# Notebook: nanobody mutations at the lysine-marked site of a putative lyase

One lysine stood out on this target: the only basic residue in a site otherwise made of acidic, polar and greasy side chains. The target was a putative lyase from *Methanobrevibacter woesei*, and the sequence used may be a single domain of it. The binder was a nanobody of 119 residues. Nothing was measured at the bench; the structures and the effects of every mutation alike came out of a structure prediction model.

Target sequence: METIIYSTLQFNIMNIRYTTIIVNDMEESVNFYKEVFGFEVEKELNMPDKQIKFLTGENGSGVELIKEEDTEIGLNAIAVSVDDVEKAIEEIKSKIPTVEVQIVDVPNGKLGFVSDPNGVTIAISQK

Starting nanobody: QVQLQESGGGLVQAGGSLRLSCAASGITISWSDVAWYRQTPGKQRERIAIIVLGKPPKYVDSVKGRFTISRDDAKNTMYLQMNSLIPEDTAVYYCNLKLPGFSLGGDFWGRGTQVTVSS

This is the structural model for those sequences.
């Protein structure tokens, strides 16, 4: 705790964990990231109405690919992981007091949401 | 705690209309895609209407022109106007919210409301 005791009381390490992309064709999209960037499938979830695959590189960051009918193809969200969701939201609000944010309780803890100036959704979750 | 509560279901004669409502609490719907699904016994849920945030509504062919999905973000409520109902529309209807970055928290679902269309 030596470095943070005097200057950065709100230190909160934030990392981009995944970029969420709605895809048109799951197999084609998976092959693209594997062949072009050397990502590997880390996890898969199959539901009646959608398929989800996580592909990651060496550092554990990557893409979340979602195939779901009648959705907007392309960038869906940027997932940022933080040490503490509530603290991260408070820091964001202190820097931009007019920003709209949302914290939602989910089975695995809390999620935060904020929009960037371009309307991109940033999903905030605990590491 | 997030809760979605449907209302407005019931029994209606063929050719009639119903308006379903879905009120959300514990979450603000203005950030979400909103959708209506329906399910008949023994079949998977079918998404029949969706509003992707910031985009025009989309419908499956079987309801296009008869059903209208809408949202009122100020009231934190979504709606399904159902006109020209036919017996094949008999099902349990569910509202659904889809958060961006879906895998982080998943979708939210209402408990469902029965719609029964008699001939």
């Amino acid at each position: 705790m030596e470095t943070i005791i005097y200057s950065t009381l709100q230190f909160n390490i934030m990392n981009i964990r995944y970029t969420t992309i709605i895809v048109n064709d799951m197999e084609e999209s998976v092959n693209f990231y594997k062949e072009v960037f050397g990502f590997e499938v880390e996890k898969e979830l199959n539901m009646p109405d959608k398929q989800i695959k996580f592909l990651t590189g060496e550092n554990g960051s990557g893409v979340e690919l979602i195939k779901e009918e009648d959705t907007e193809i392309g960038l869906n969200a940027i997932a940022v992981s933080v040490d503490d969701v509530e603290k991260a939201i408070e820091e964001i609000k202190s820097k931009i007091p007019t920003v709209e944010v949302q914290i939602v309780d989910v089975p695995n803890g809390k999620l935060g949401f904020v929009s960037d100036p371009n309307g991109v959704t940033i999903a905030i979750s605990q590491k | 705690q997030v809760q979605l509560q449907e209302s407005g279901g019931g029994l209606v004669q063929a050719g009639g209309s119903l308006r379903l409502s879905c009120a959300a609490s514990g979450i603000t719907i203005s950030w979400s895609d909103v959708a209506w699904y329906r399910q008949t016994p023994g079949k998977q849920r079918e998404r029949i209407a969706i509003i992707v945030l910031g985009k025009p509504p989309k419908y499956v062919d079987s309801v296009k022109g008869r059903f209208t999905i809408s949202r009122d973000d100020a009231k934190n409520t979504m709606y399904l106007q159902m006109n020209s109902l036919i017996p094949e529309d008999t099902a349990v209807y569910y509202c659904n919210l889809k958060l961006p970055g879906f895998s982080l928290g998943g979708d939210f679902w209402g408990r469902g409301t029965q719609v029964t269309v008699s001939s």

Residues were numbered sequentially along each chain. The lysine was the target's K50. In the starting model, the binder's F102 lay against it and the binder's D107 paired with it through opposite charge. Nearby, the target's acidic loop (E68 to E72) faced three basic binder residues, R47, K55 and K98. The target's V101, F113 and V114 formed a greasy surface under the binder's W31. Each mutant below was built on the best design so far and compared with it.

## T28L

T28 sat in CDR1 of the binder, where its backbone hydrogen-bonded to the target's Q102. The mutation replaced a small polar side chain with a larger greasy one. As far as binding the target goes, T28L was predicted to be neutral, and it was not carried forward. The backbone bond remained, and L28 also rested its side chain on Q102. That contact was probably worth little, since a greasy side chain gains less from a polar neighbor.

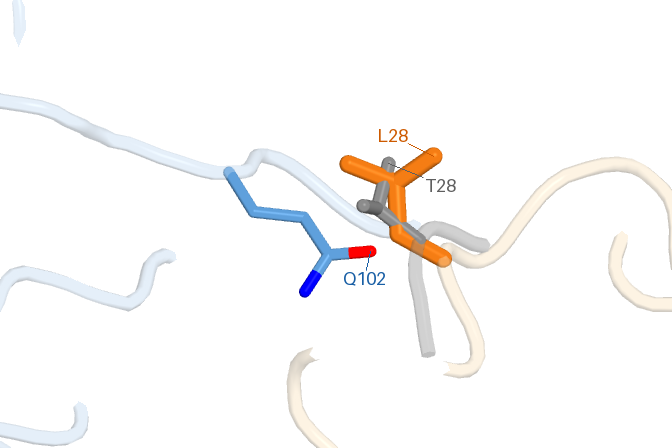
T28L in close-up, with the old side chain gray, the new one orange and the target's Q102 blue. The close-ups each come from a single predicted structure, whose polar contacts are dashed; the description keeps to bonds found in a majority of the models.

## L104V

L104, in CDR3, nestled against the target's L111. Valine kept the greasy character but was shorter. Per the model, L104V probably left recognition of the target intact; the best design so far stayed as it was. V104 of the binder made no steady contact with the target, as might be expected of a shorter side chain. Why losing the leucine contact cost nothing was not clear from the model.

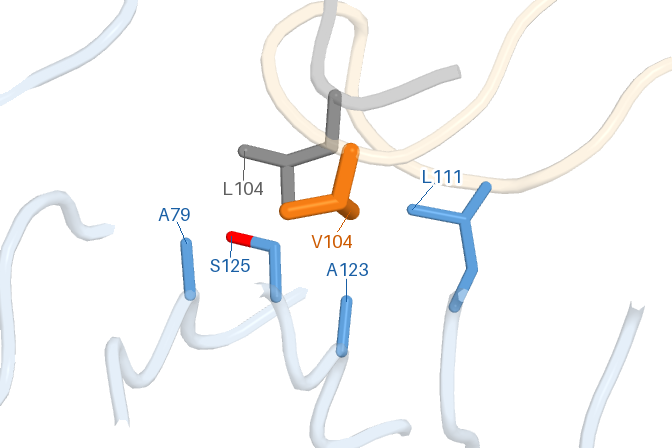
L104V in close-up, with the target's A79, L111, A123 and S125.

## V52L

V52, in CDR2, only grazed the target's D70, T71 and E72. Leucine offered a slightly longer greasy side chain. The mutation was predicted to leave the nanobody an equally good binder, so V52 was kept. L52 settled against T71, while the binder's K98 lost its packing against E68. The gain and the loss may have offset each other.

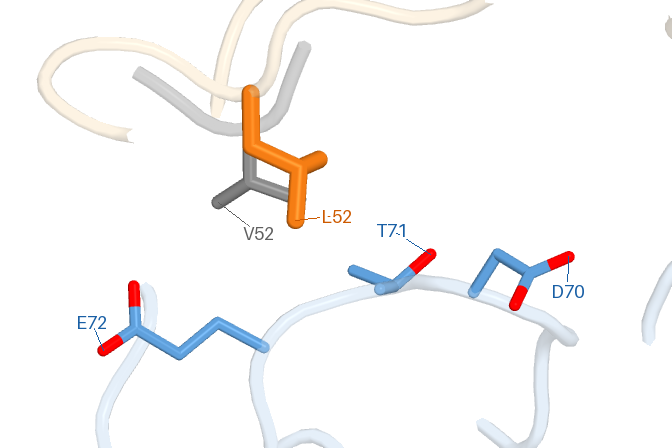
V52L in close-up, with the target's D70, T71 and E72.

## L99M

L99, in CDR3, pressed against the aromatic ring of the target's F113. Methionine is also greasy, but unbranched and more flexible. Against the best design so far, L99M was predicted to leave the nanobody a better binder, and the mutation was carried forward. M99 touched the same phenylalanine. A flexible side chain may have fitted itself more closely to the ring, though the contacts alone did not show this.

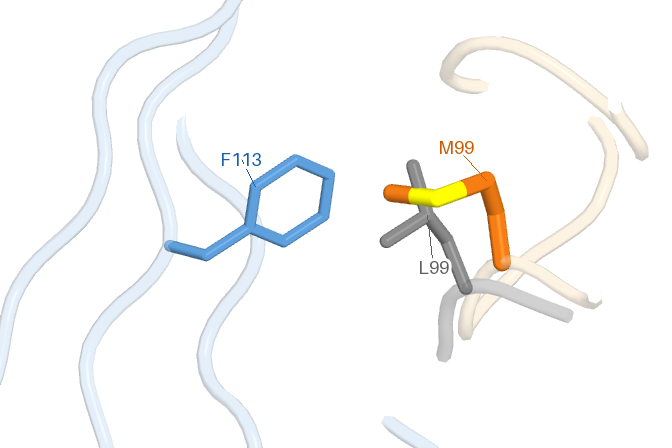
L99M in close-up, with the target's F113.

## W31M

W31, in CDR1, covered the target's V101, Q102, F113 and V114. The mutation exchanged a broad aromatic side chain for a slimmer, flexible one. In the W31M mutant, recognition of the target was predicted to equal that of the best design so far, and W31 stayed. M31 still covered those residues and also reached E100 and S115. Two new hydrogen bonds formed nearby, from the binder's T28 to Q102 and from its S30 to E100. Both side chains are largely greasy, which probably let either one serve on this surface.

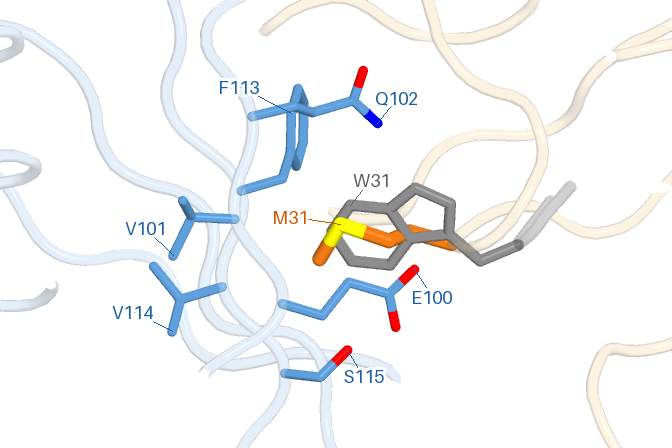
W31M in close-up, with the target's E100, V101, Q102, F113, V114 and S115.

## G101A

G101, in CDR3, had no side chain to offer; its backbone hydrogen-bonded to the target's N76. Alanine added a single methyl group. As far as binding the target goes, G101A was predicted to be beneficial, and it joined L99M in the best design so far. The backbone bond held. The binder's F102 now lay against K50 and I66, and its L104 against S125, while D107 lost its salt bridge with K50 and K98 its packing against E68. Alanine makes a backbone less floppy than glycine does, which may have helped to hold the loop in place.

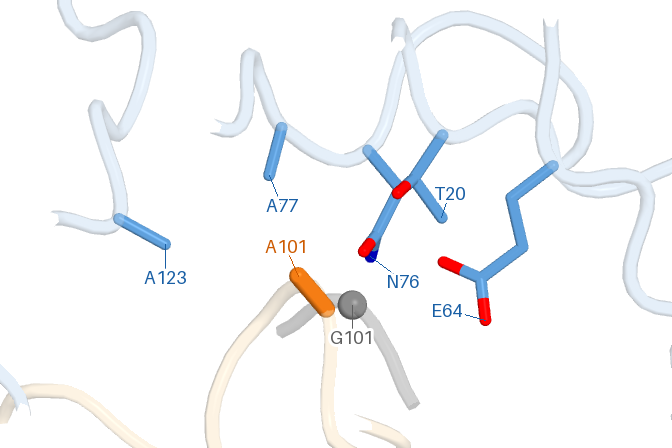
G101A in close-up, with the target's T20, E64, N76, A77 and A123.

## S103A

S103, in CDR3, hydrogen-bonded to the target's E64. Alanine is about the same size but lacks the hydroxyl. Per the model, S103A probably impaired recognition of the target, and by a large margin; S103 was kept. A103 rested against I52 instead, and the binder's L104 lost its contact with S125. The likely reason was the missing hydrogen bond, which left the charged E64 without its polar partner.

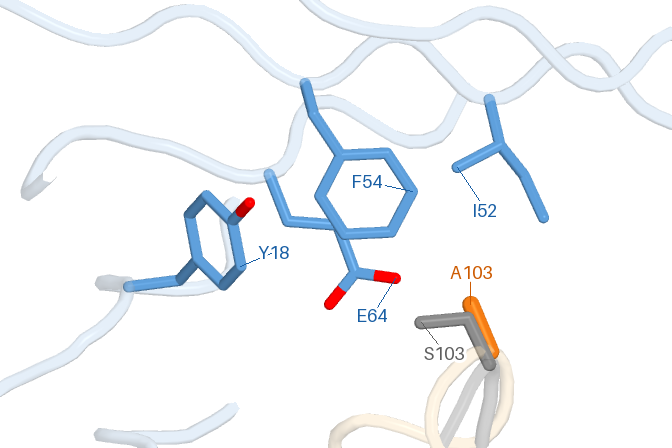
S103A in close-up, with the target's Y18, I52, F54 and E64.

## T28D

This mutant returned to T28, whose backbone still bonded to the target's Q102. Aspartate brought a negative charge where leucine had earlier brought grease. The mutation was predicted to leave the nanobody a stronger binder, and it was carried forward. The backbone bond to Q102 was unchanged, and the only other difference was a lost packing contact between the binder's Y37 and the target's D49. The contacts did not explain the gain.

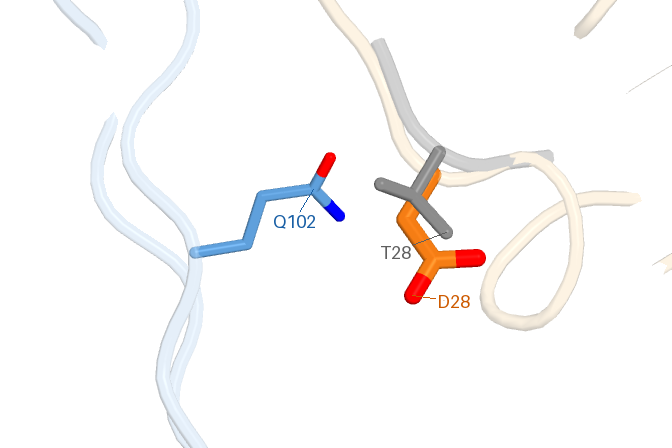
T28D in close-up, with the target's Q102.

## S30N

S30, in CDR1, had no steady contact with the target. Asparagine was larger and still polar. Against the best design so far, S30N was predicted to leave the nanobody an unchanged binder, and S30 remained. N30 found no steady contact either, although the neighboring W31 lost its touch on the target's S115. A side chain that does not meet the target would be expected to matter little.

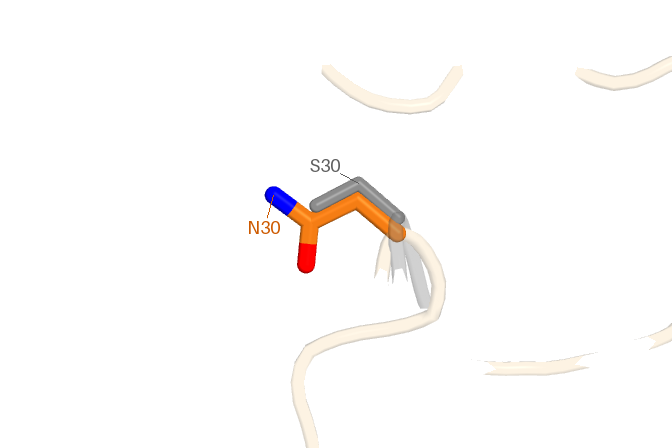
S30N in close-up; no target residue was close enough to be drawn.

## F102W

F102, in CDR3, lay across the target's K50, I52 and I66. Tryptophan is also aromatic but considerably bulkier. In the F102W mutant, recognition of the target was predicted to be far poorer than in the best design so far, and F102 was kept. W102 held all of those contacts and added M47, so the contact list did not account for the loss. The extra bulk may have fitted the site badly.

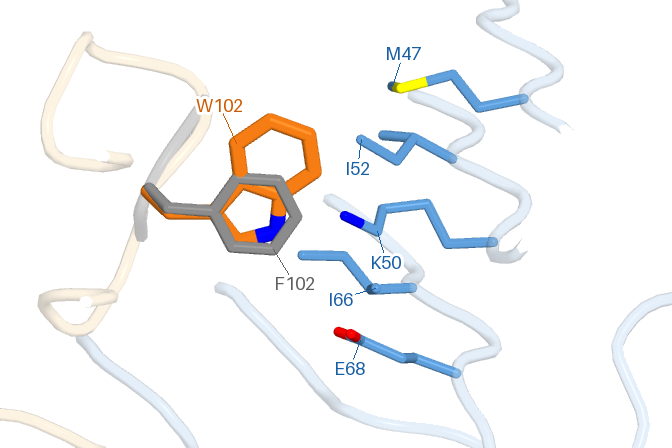
F102W in close-up, with the target's M47, K50, I52, I66 and E68.

## G105H

The binder's G105, in CDR3, brushed past the target's V106 and L111. Histidine gave this bare position a sizeable ring. As far as binding the target goes, G105H was predicted to be neutral, and glycine stayed. H105 sat against L111 and F113. Elsewhere, the binder's K58 formed a salt bridge with D70, but its Q1 lost a backbone hydrogen bond to the target's D105. These changes may have cancelled out.

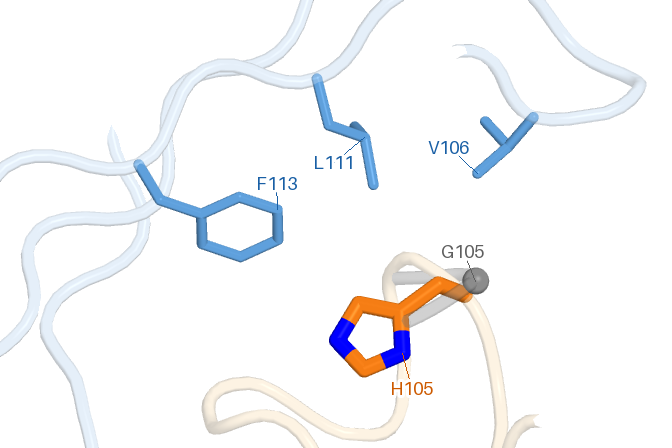
G105H in close-up, with the target's V106, L111 and F113.

## K55R

K55, in CDR2, formed a salt bridge with the target's E72. Arginine carried the same positive charge on a different head group. Per the model, K55R probably left recognition of the target intact, and lysine was retained. R55 made the same salt bridge, so keeping the charge was probably what counted.

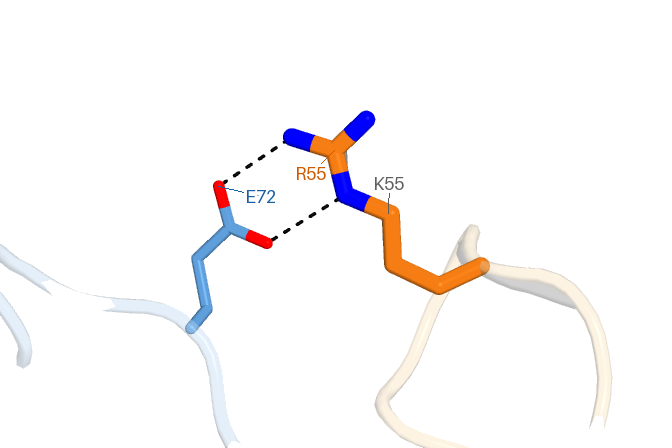
K55R in close-up, with the target's E72.

## F108Y

F108, in CDR3, packed against the target's V104 and V106. Tyrosine kept the ring and added a hydroxyl. The mutation was predicted to leave the nanobody a weaker binder, and F108 was kept. Y108 made only glancing contact with the two valines. K98 of the binder gained a salt bridge with D49, but its F102 lost I66 and its P100 lost N76. A polar hydroxyl probably suited the greasy valines less well.

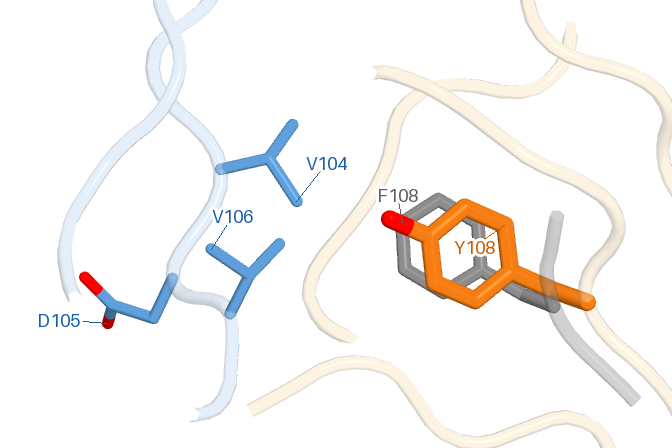
F108Y in close-up, with the target's V104, D105 and V106.

## I27S

I27, in CDR1, rested against the target's V104. Serine was smaller and polar. Against the best design so far, I27S was predicted to leave the nanobody a poorer binder, and isoleucine stayed. S27 hydrogen-bonded to Q102, and the binder's M99 moved onto V104, while W31 lost S115 and P100 lost N76. The new hydrogen bond probably did not repay the lost greasy contact.

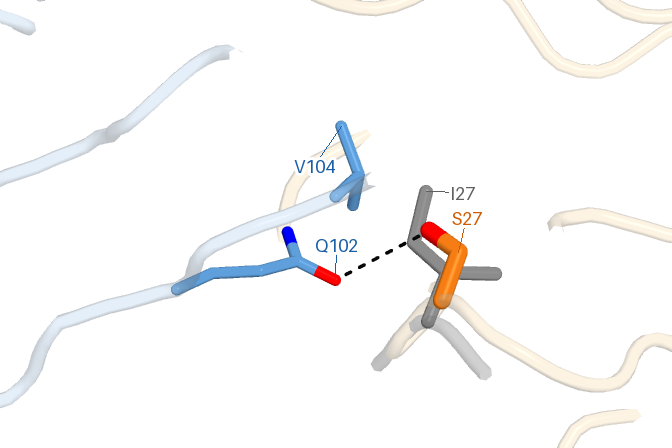
I27S in close-up, with the target's Q102 and V104.

## A101N

A101, the alanine brought in earlier, had its backbone bonded to the target's N76. Asparagine was larger and polar. In the A101N mutant, recognition of the target was predicted to be far poorer than in the best design so far, and A101 was kept. The backbone bond survived, N101 added a hydrogen bond to T20 and packed against A123, and the binder's D107 regained its salt bridge with K50. Since contacts were gained, they did not explain the loss; the larger side chain may have been too big for the space.

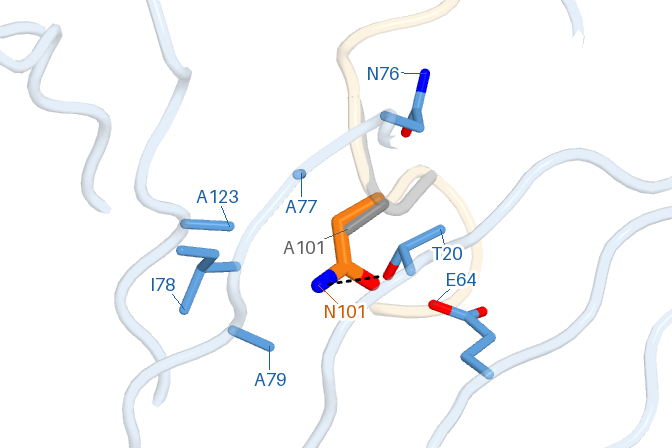
A101N in close-up, with the target's T20, E64, N76, A77, I78, A79 and A123.

## The final design

The overall best design carried T28D, L99M and G101A. It was predicted to be a far better binder than the starting nanobody, and the model was confident in its interface.

Final nanobody: QVQLQESGGGLVQAGGSLRLSCAASGIDISWSDVAWYRQTPGKQRERIAIIVLGKPPKYVDSVKGRFTISRDDAKNTMYLQMNSLIPEDTAVYYCNLKMPAFSLGGDFWGRGTQVTVSS

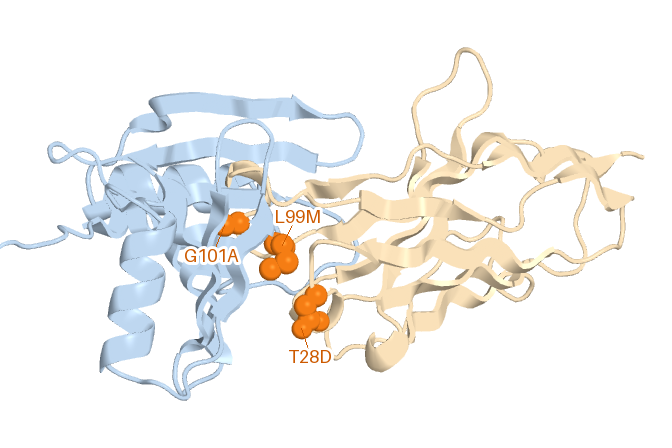
The whole final complex, with the target pale blue, the binder pale orange and the side chains that differ from the start shown as orange spheres.

## What this target wants from a binder

The predictions favored greasy side chains over the target's valines and F113. Isoleucine at 27 and phenylalanine at 108 each did better than a more polar replacement. Methionine was preferred to leucine at 99, while tryptophan and methionine were equivalent at 31.

Around K50 and E64, fit and polarity mattered most. The predictions favored phenylalanine at 102 over bulkier tryptophan, and serine at 103, whose hydrogen bond to E64 was probably important. At 101, alanine was preferred to glycine, and asparagine was strongly disfavored. The salt bridge between D107 and K50 was a poor guide: it vanished in a mutant predicted to be better and returned in one predicted to be far worse.

Facing the acidic loop, a positive charge suited position 55, as lysine or arginine. R47 and K98 also paired with acidic residues there, but neither was mutated, so their importance remained an inference. Aspartate was favored at 28 for reasons the contacts did not reveal.

Positions 30, 52, 104 and 105 tolerated the one change tried at each. The main things to avoid, according to the model, were extra bulk at 101 and 102, loss of the hydroxyl at 103, and polar groups against the valines at 27 and 108. New contacts alone did not promise a better binder.